User: A histidine on one of the target's strands meets both CDR2 and CDR3 of my nanobody. The target is a class II aldolase/adducin N-terminal domain-containing protein from unclassified Chloroflexota.

Target: MAICHCHPRTAIALSLSREEIVPIDNEGSYLLKKVPIIWEEFASGTPEMANKLANALQNYKIVMLRGHGSFATGQTLDEAFFWSSTLEEGCQIILAAKAINEPFLEYRKMSDSYTKW

Starting nanobody: QVQLVESGGGLVQAGDSLRLSCAASGRSLSDDDMGWFRQALGKEREFVAVILWDGGFPYYTDSVKGRFTISRDNAKNTVYLQMNSLKPEDTAVYYCARQEHEDGSVINFPDEYDYWGQGTQVTVSS

Modelled complex:
Amino acid sequence: MAICHCHPRTAIALSLSREEIVPIDNEGSYLLKKVPIIWEEFASGTPEMANKLANALQNYKIVMLRGHGSFATGQTLDEAFFWSSTLEEGCQIILAAKAINEPFLEYRKMSDSYTKW
Amino acid sequence: QVQLVESGGGLVQAGDSLRLSCAASGRSLSDDDMGWFRQALGKEREFVAVILWDGGFPYYTDSVKGRFTISRDNAKNTVYLQMNSLKPEDTAVYYCARQEHEDGSVINFPDEYDYWGQGTQVTVSS
């Protein structure tokens, strides 16, 4: 199981203002569904942050650390890196949708929510 | 150009603690991800812990989580592994290693690390 650490810029920007990222594009919403954002004050060099990160990676393909970057798991290096790329693309679509600032039409057959994006 | 020297290993009893040190010379570690790996007799070298270049994001293999703590002191150019509640299964040669930090780095694969120490033996008797 490979663990890839990346710096997806748009995802980092969104991580500053929310507790999770919920992609709205087809690929991100299907493959990632939801990406948690974690942070622990005073966590540098402590077990608390490591435990929080490890626990989140058991339940999610990719996790954001607020303001820092992503950690993703995969059976291969390419798979782990792909999750970070998928997240960054989804975050750019979120920014574009916010900039357009129009109600969008639900297009997905099974959607977790557009109420928190 | 970077040389890594581990120290602090030894023979201890189950439940004891040890602190390993990895001192670097020749180059500053301030831009590097630093890892601890271990190799038990007859087994492959395995990931134990990593601390990223900025010190903020340690990650551990499951079997040591909650017992081991990795830390770094850039002023001393040194990385530490505090090992508490040691078990016989922790018996191994422990290696310090470094990789240059890059976007997309894989933090837990030994093949991704380019500089290694010579290792220090940790033996935990029951």

How do they fit together?

Model: That is target His5, numbering each chain sequentially rather than by an antibody scheme. CDR3 pairs its backbone with target Ile3 and His5, while CDR2 covers a hydrophobic patch around target Leu53 and Phe71. All structures and binding effects here are a model's presumably reasonable guesses, not measurements. Each candidate mutates the nanobody and is compared with the reference, the best design so far.

User: True or false: Val106 to Pro with Asn108 to Leu would favor binding.

Model: False; it is predicted to disfavor binding. Val106 rests on target Leu77, and Asn108 hydrogen-bonds to the backbone of target Met1 and Ile3. The candidate cannot be placed reliably. Leucine's side chain cannot make those bonds, and proline may distort the paired strand.

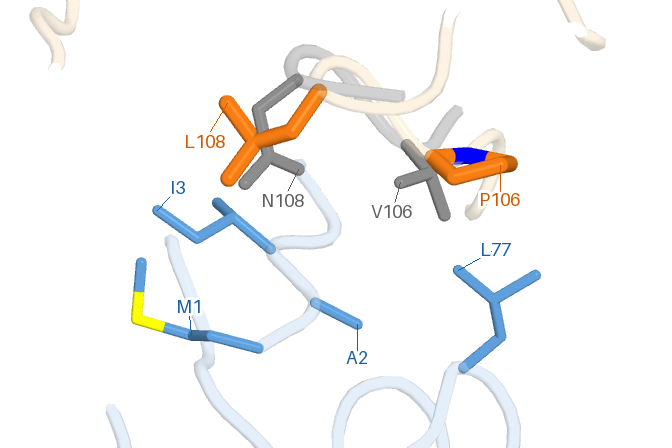
Asn108 to Leu and Val106 to Pro, with old side chains gray, new ones orange, and target Met1, Ile3 and Leu77 blue. In every panel, a dashed line is a polar contact in that particular model; some don't hold up in repeat predictions, and the text doesn't count them.

User: What's the binding verdict on Asp54 to Glu?

Model: Favorable: stronger predicted binding. Asp54 only grazes target His68, whereas glutamate hydrogen-bonds to target His5 and His7 and packs against the latter. Its extra methylene probably supplies the reach. Binder Phe57 shifts contacts, and binder Lys65 loses its bond to target Asn55. This becomes the reference.

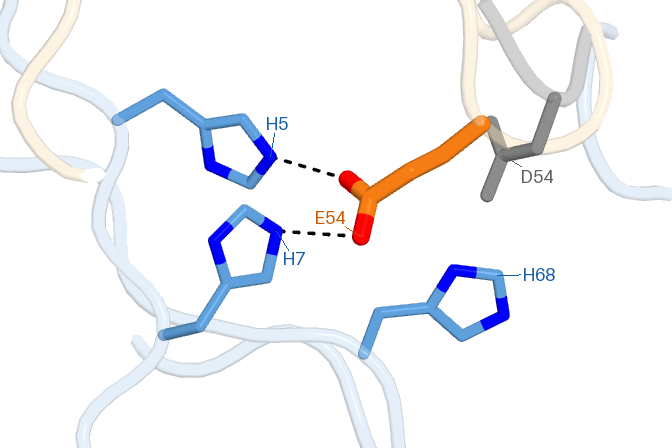
Asp54 to Glu, with target His5, His7 and His68.

User: True or false: Phe57 to Ala, Ile107 to Met and Phe109 to Leu together change binding very little.

Model: False; predicted binding deteriorates sharply, with no dependable pose. In the reference, Phe57 contacts target Met49, Leu53, Leu65 and Phe71, Ile107 contacts target Ile3 and Phe71, and Phe109 covers target Met1, Ala2 and Leu77. Alanine may leave a hydrophobic gap, but no mutation is isolated.

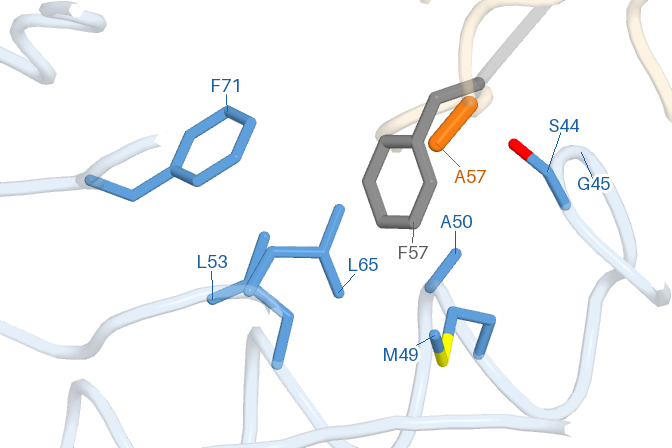
Phe57 to Ala, overlaid on the earlier pose, with target Met49, Leu53, Leu65 and Phe71.

User: True or false: Gly55 to Tyr with Val106 to Trp would favor binding.

Model: False; it is expected to disfavor binding strongly. Gly55 skims target Ser44, and Val106 sits against target Ala2 and Leu77. The new contacts are uncertain, though tryptophan may be too bulky beside the paired strands.

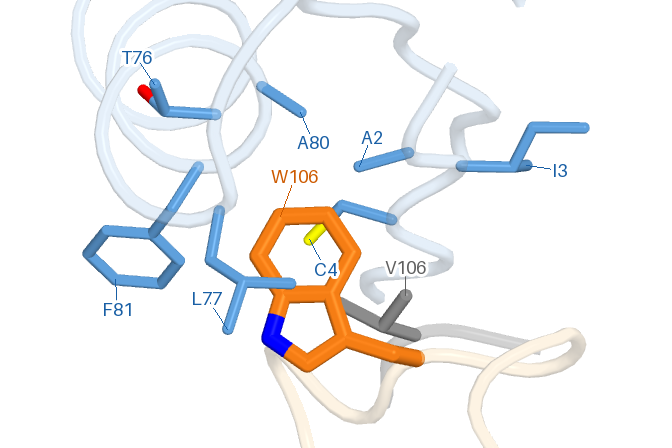
Val106 to Trp, with target Ala2, Cys4, Leu77 and Phe81.

User: What's the verdict on Leu52 to Pro, Phe57 to Leu and Asp103 to Ser?

Model: Unfavorable: much weaker predicted binding, and no trustworthy placement. This alters Leu52's packing on target His5 and Phe71, Phe57's hydrophobic contacts and Asp103's hydrogen bonds to target His7 all at once. Proline could deform CDR2, but the cause is unresolved.

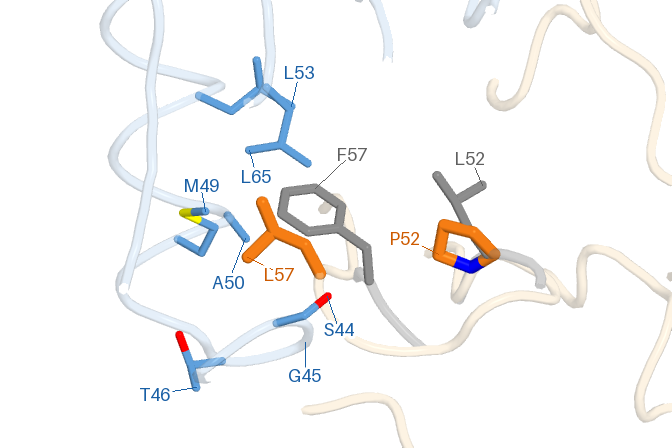
Phe57 to Leu and Leu52 to Pro, overlaid on the earlier pose, with target Met49, Leu53 and Leu65.

User: True or false: Gly55 to Phe changes binding very little.

Model: True, as modelled. Where glycine only brushes target Ser44, phenylalanine lies against target His68. There seems to be room for a ring, but the added contact brings no clear gain, so the reference stays.

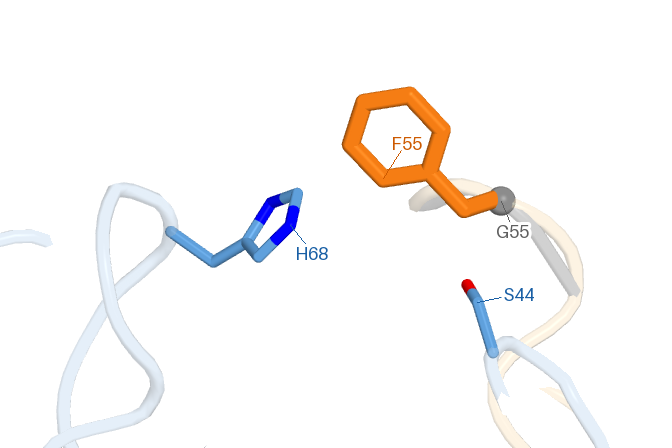
Gly55 to Phe, with target Ser44 and His68.

User: True or false: Val106 to Ile with Phe109 to Leu would favor binding.

Model: True, by prediction, and both carry forward. Ile106 keeps valine's contacts with target Ala2 and Leu77 and adds target Ile3 and Cys4. Leu109 holds target Ala2 and Leu77 but releases Met1, while binder His101 eases off target His7. Isoleucine plausibly fills more space while keeping the beta branching that suits strands, though either mutation could contribute.

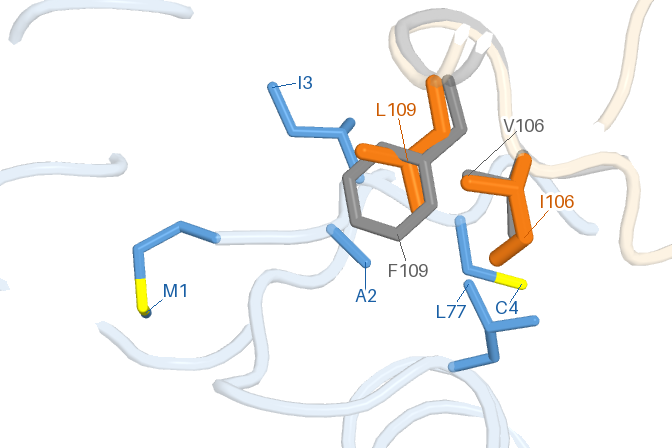
Val106 to Ile and Phe109 to Leu, with target Ala2, Ile3, Cys4 and Leu77.

User: What's the verdict on Ser105 to Thr with Ile106 to Leu?

Model: Unfavorable: much weaker computed binding. Thr105 retains the backbone bond to target His5. Leu106 keeps target Cys4 and Leu77 but loses Ala2 and Ile3, and binder Asn108 also loses target Ala2. Side-chain shape may matter at 106, although threonine could share the blame.

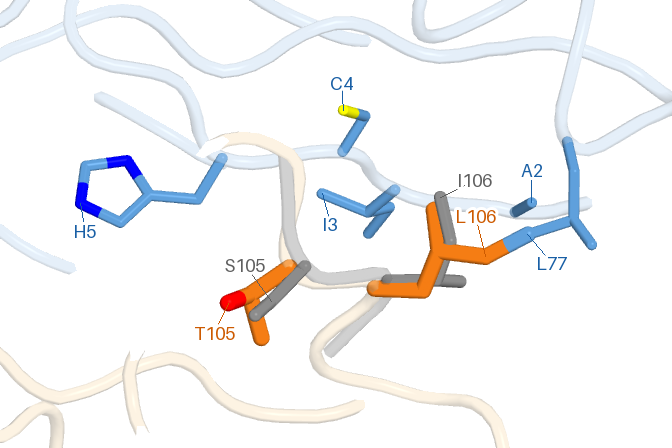
Ile106 to Leu and Ser105 to Thr, with target Ala2, Ile3, His5 and Leu77.

User: True or false: His101 to Asp with Ile106 to Phe changes binding very little.

Model: False; predicted binding deteriorates greatly. Position 101 stays at the fringe of target His5 and His7, and Phe106 touches the same residues as isoleucine. Binder Lys65 and Asn108 lose packing on target Ala54 and Ala2, respectively, but the contacts hardly explain so large a drop.

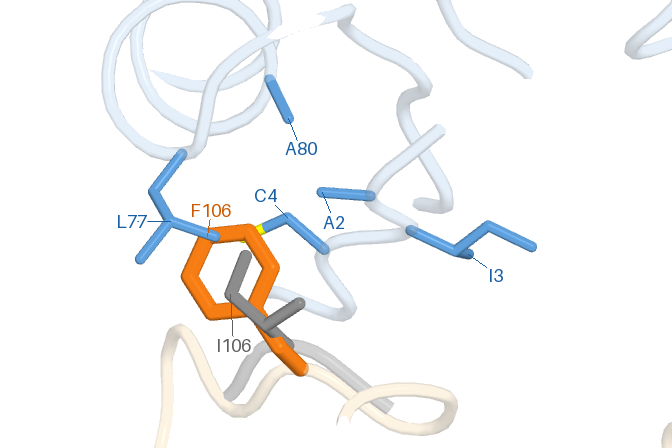
Ile106 to Phe, with target Ala2, Ile3, Cys4 and Leu77.

User: True or false: Gly104 to Tyr with Ile107 to His would favor binding.

Model: False; modelled binding is far weaker, with no convincing pose. Gly104 and Ile107 pair with the backbone of target His5 and Ile3, respectively. Polar histidine may suit target Ile3 and Phe71 poorly, and tyrosine may crowd the pairing.

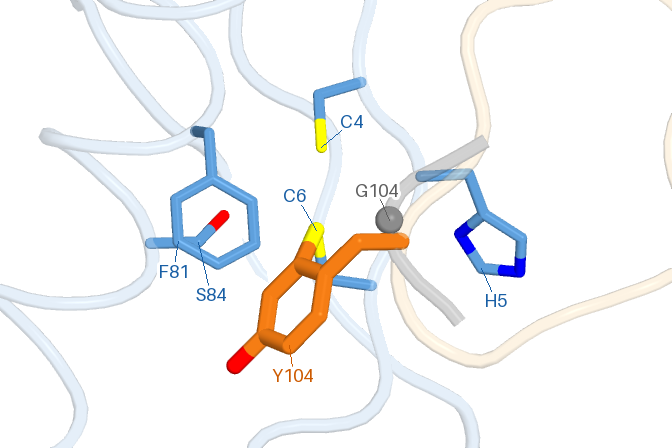
Gly104 to Tyr, with target His5, Cys6 and Phe81.

User: What's the verdict on Glu102 to Lys with Gly104 to Val?

Model: Favorable: stronger predicted binding, making this the reference. Val104 trades glycine's backbone bond to target His5 for packing on target Cys6 and Phe81. Position 102 stays peripheral, moving from target His5 to His7, and binder Asp103 loses packing while rearranging its bonds to target His7. Burying a compact hydrophobic group may explain the gain, but valine is not tested alone.

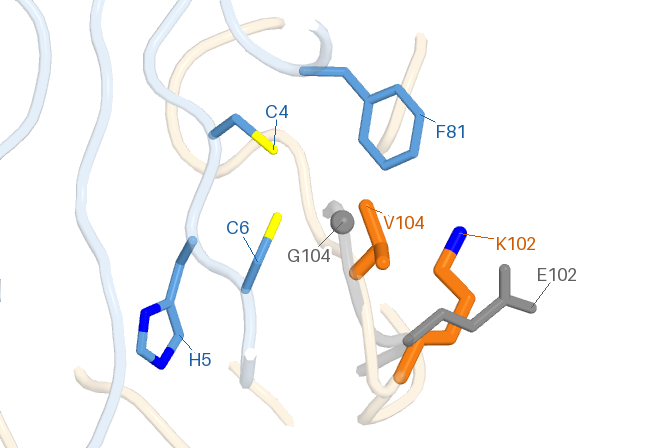
Gly104 to Val and Glu102 to Lys, with target His5, Cys6 and Phe81.

User: True or false: Gly56 to Leu, Tyr59 to Gln and Glu112 to His change binding very little.

Model: False; computed binding deteriorates sharply. Tyr59 spans target Ile3, Leu53, Ala54 and Leu57, of which glutamine keeps only Leu53. Leu56 gains target Ser44, and position 112 remains marginal. Binder Glu54 also loses its histidine bonds, which probably compounds the lost aromatic packing.

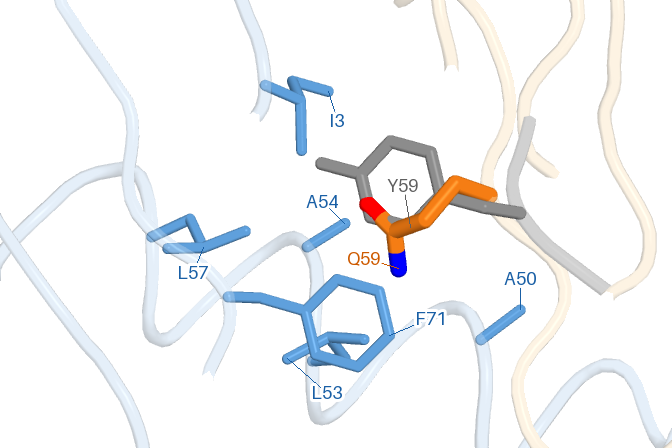
Tyr59 to Gln, with target Ile3, Leu53, Ala54 and Leu57.

User: True or false: Pro58 to Gln, Tyr59 to Asn and Ser105 to Leu would favor binding.

Model: False; they are predicted to disfavor it. Gln58 replaces packing on target Gly45 with a hydrogen bond to its backbone, and Leu105 adds packing on target His5. Asn59, however, scarcely reaches target Ile3 and Leu53. Uncovering that patch may outweigh the additions.

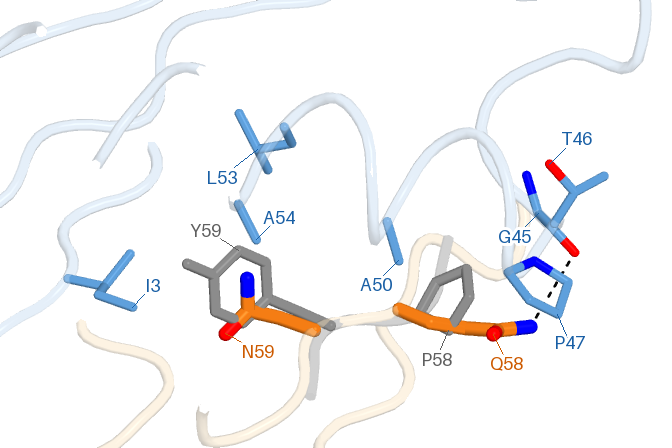
Pro58 to Gln and Tyr59 to Asn, with target Ile3, Gly45 and Leu53.

User: What's the verdict on Gly55 to Phe, Gly56 to Asp and Phe57 to Leu?

Model: Favorable: stronger modelled binding, and all three carry forward. Phe55 gains target His68, and Asp56 just brushes target Phe42. Binder Leu57 keeps target Met49 and Phe71, exchanging target Gly45, Leu53 and Leu65 for Phe42, while binder Leu52 leaves target His5. Since Phe55 alone is neutral in an earlier reference, the gain may come from its neighbors or the combination.

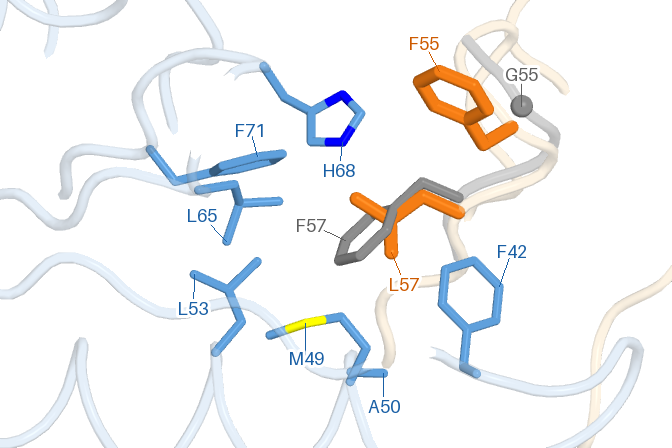
Phe57 to Leu and Gly55 to Phe, with target Phe42, Met49, His68 and Phe71.

User: True or false: Glu54 to Asp with Tyr59 to Asn changes binding very little.

Model: False; predicted binding deteriorates. Asp54 still bonds to target His5 but misses His7, and Asn59 again gives up tyrosine's hydrophobic packing. Both replacements appear too short for their sites.

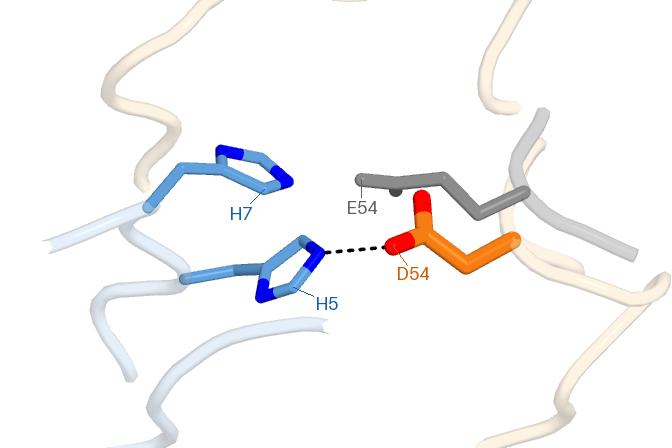
Glu54 to Asp, with target His5 and His7.

User: True or false: Asp103 to Gln with Ser105 to Tyr would favor binding.

Model: False; weaker binding is expected. Gln103 keeps its backbone bonds to target His7 but, being neutral, loses aspartate's salt bridge with target Arg9. Tyr105 keeps the backbone bond to target His5 and adds packing there, apparently without compensating.

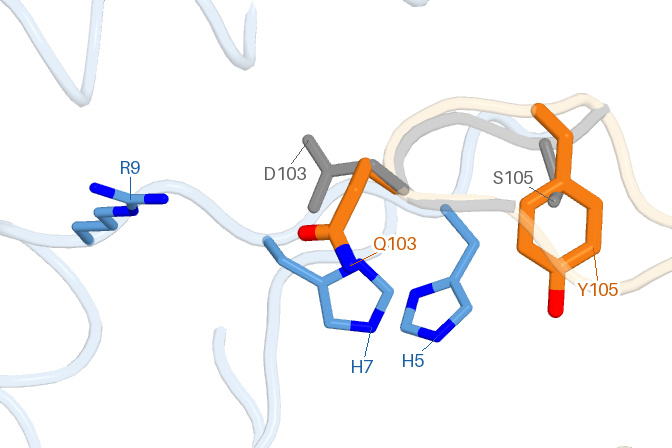
Asp103 to Gln and Ser105 to Tyr, with target His5, His7 and Arg9.

User: Which design comes out best?

Model: The one carrying Glu54, Phe55, Asp56, Leu57, Lys102, Val104, Ile106 and Leu109. Its predicted binding is far better than the start's, with a confidently modelled interface.

Final nanobody: QVQLVESGGGLVQAGDSLRLSCAASGRSLSDDDMGWFRQALGKEREFVAVILWEFDLPYYTDSVKGRFTISRDNAKNTVYLQMNSLKPEDTAVYYCARQEHKDVSIINLPDEYDYWGQGTQVTVSS

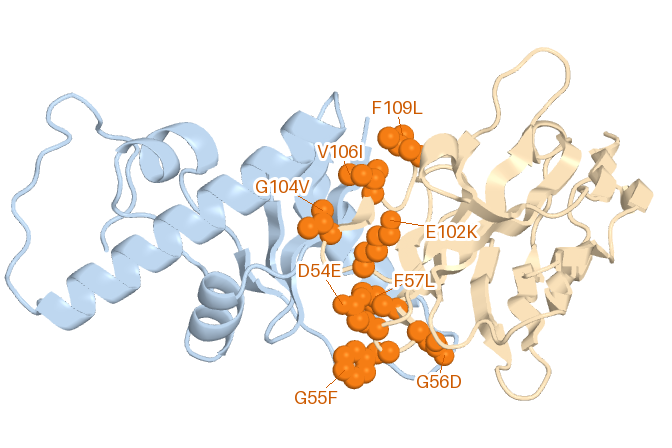
The final complex, with the target pale blue, the binder pale orange and side chains that differ from the start as orange spheres.

User: What does this target want from a binder?

Model: The predictions favor a CDR3 whose backbone pairs with target Ile3, His5 and His7 through binder positions 107, 105 and 103. Compact hydrophobic side chains line it: Val104 against target Cys6 and Phe81, Ile106 and Leu109 against target Leu77, and Ile107 against target Ile3 and Phe71.

They also favor well-placed polar groups: Glu54 reaching target His5 and His7, Asp103 facing target Arg9, and Asn108 bonding to the target's N-terminal backbone. In CDR2, aromatic Tyr59 covers the patch around target Leu53, and binder position 57 suits a sizeable hydrophobic group near target Met49 and Phe71.

They argue against proline, leucine or aromatics at binder position 106, smaller polar residues at 59, and replacing Ser105 or Ile107, though those warnings all rest on combined mutations.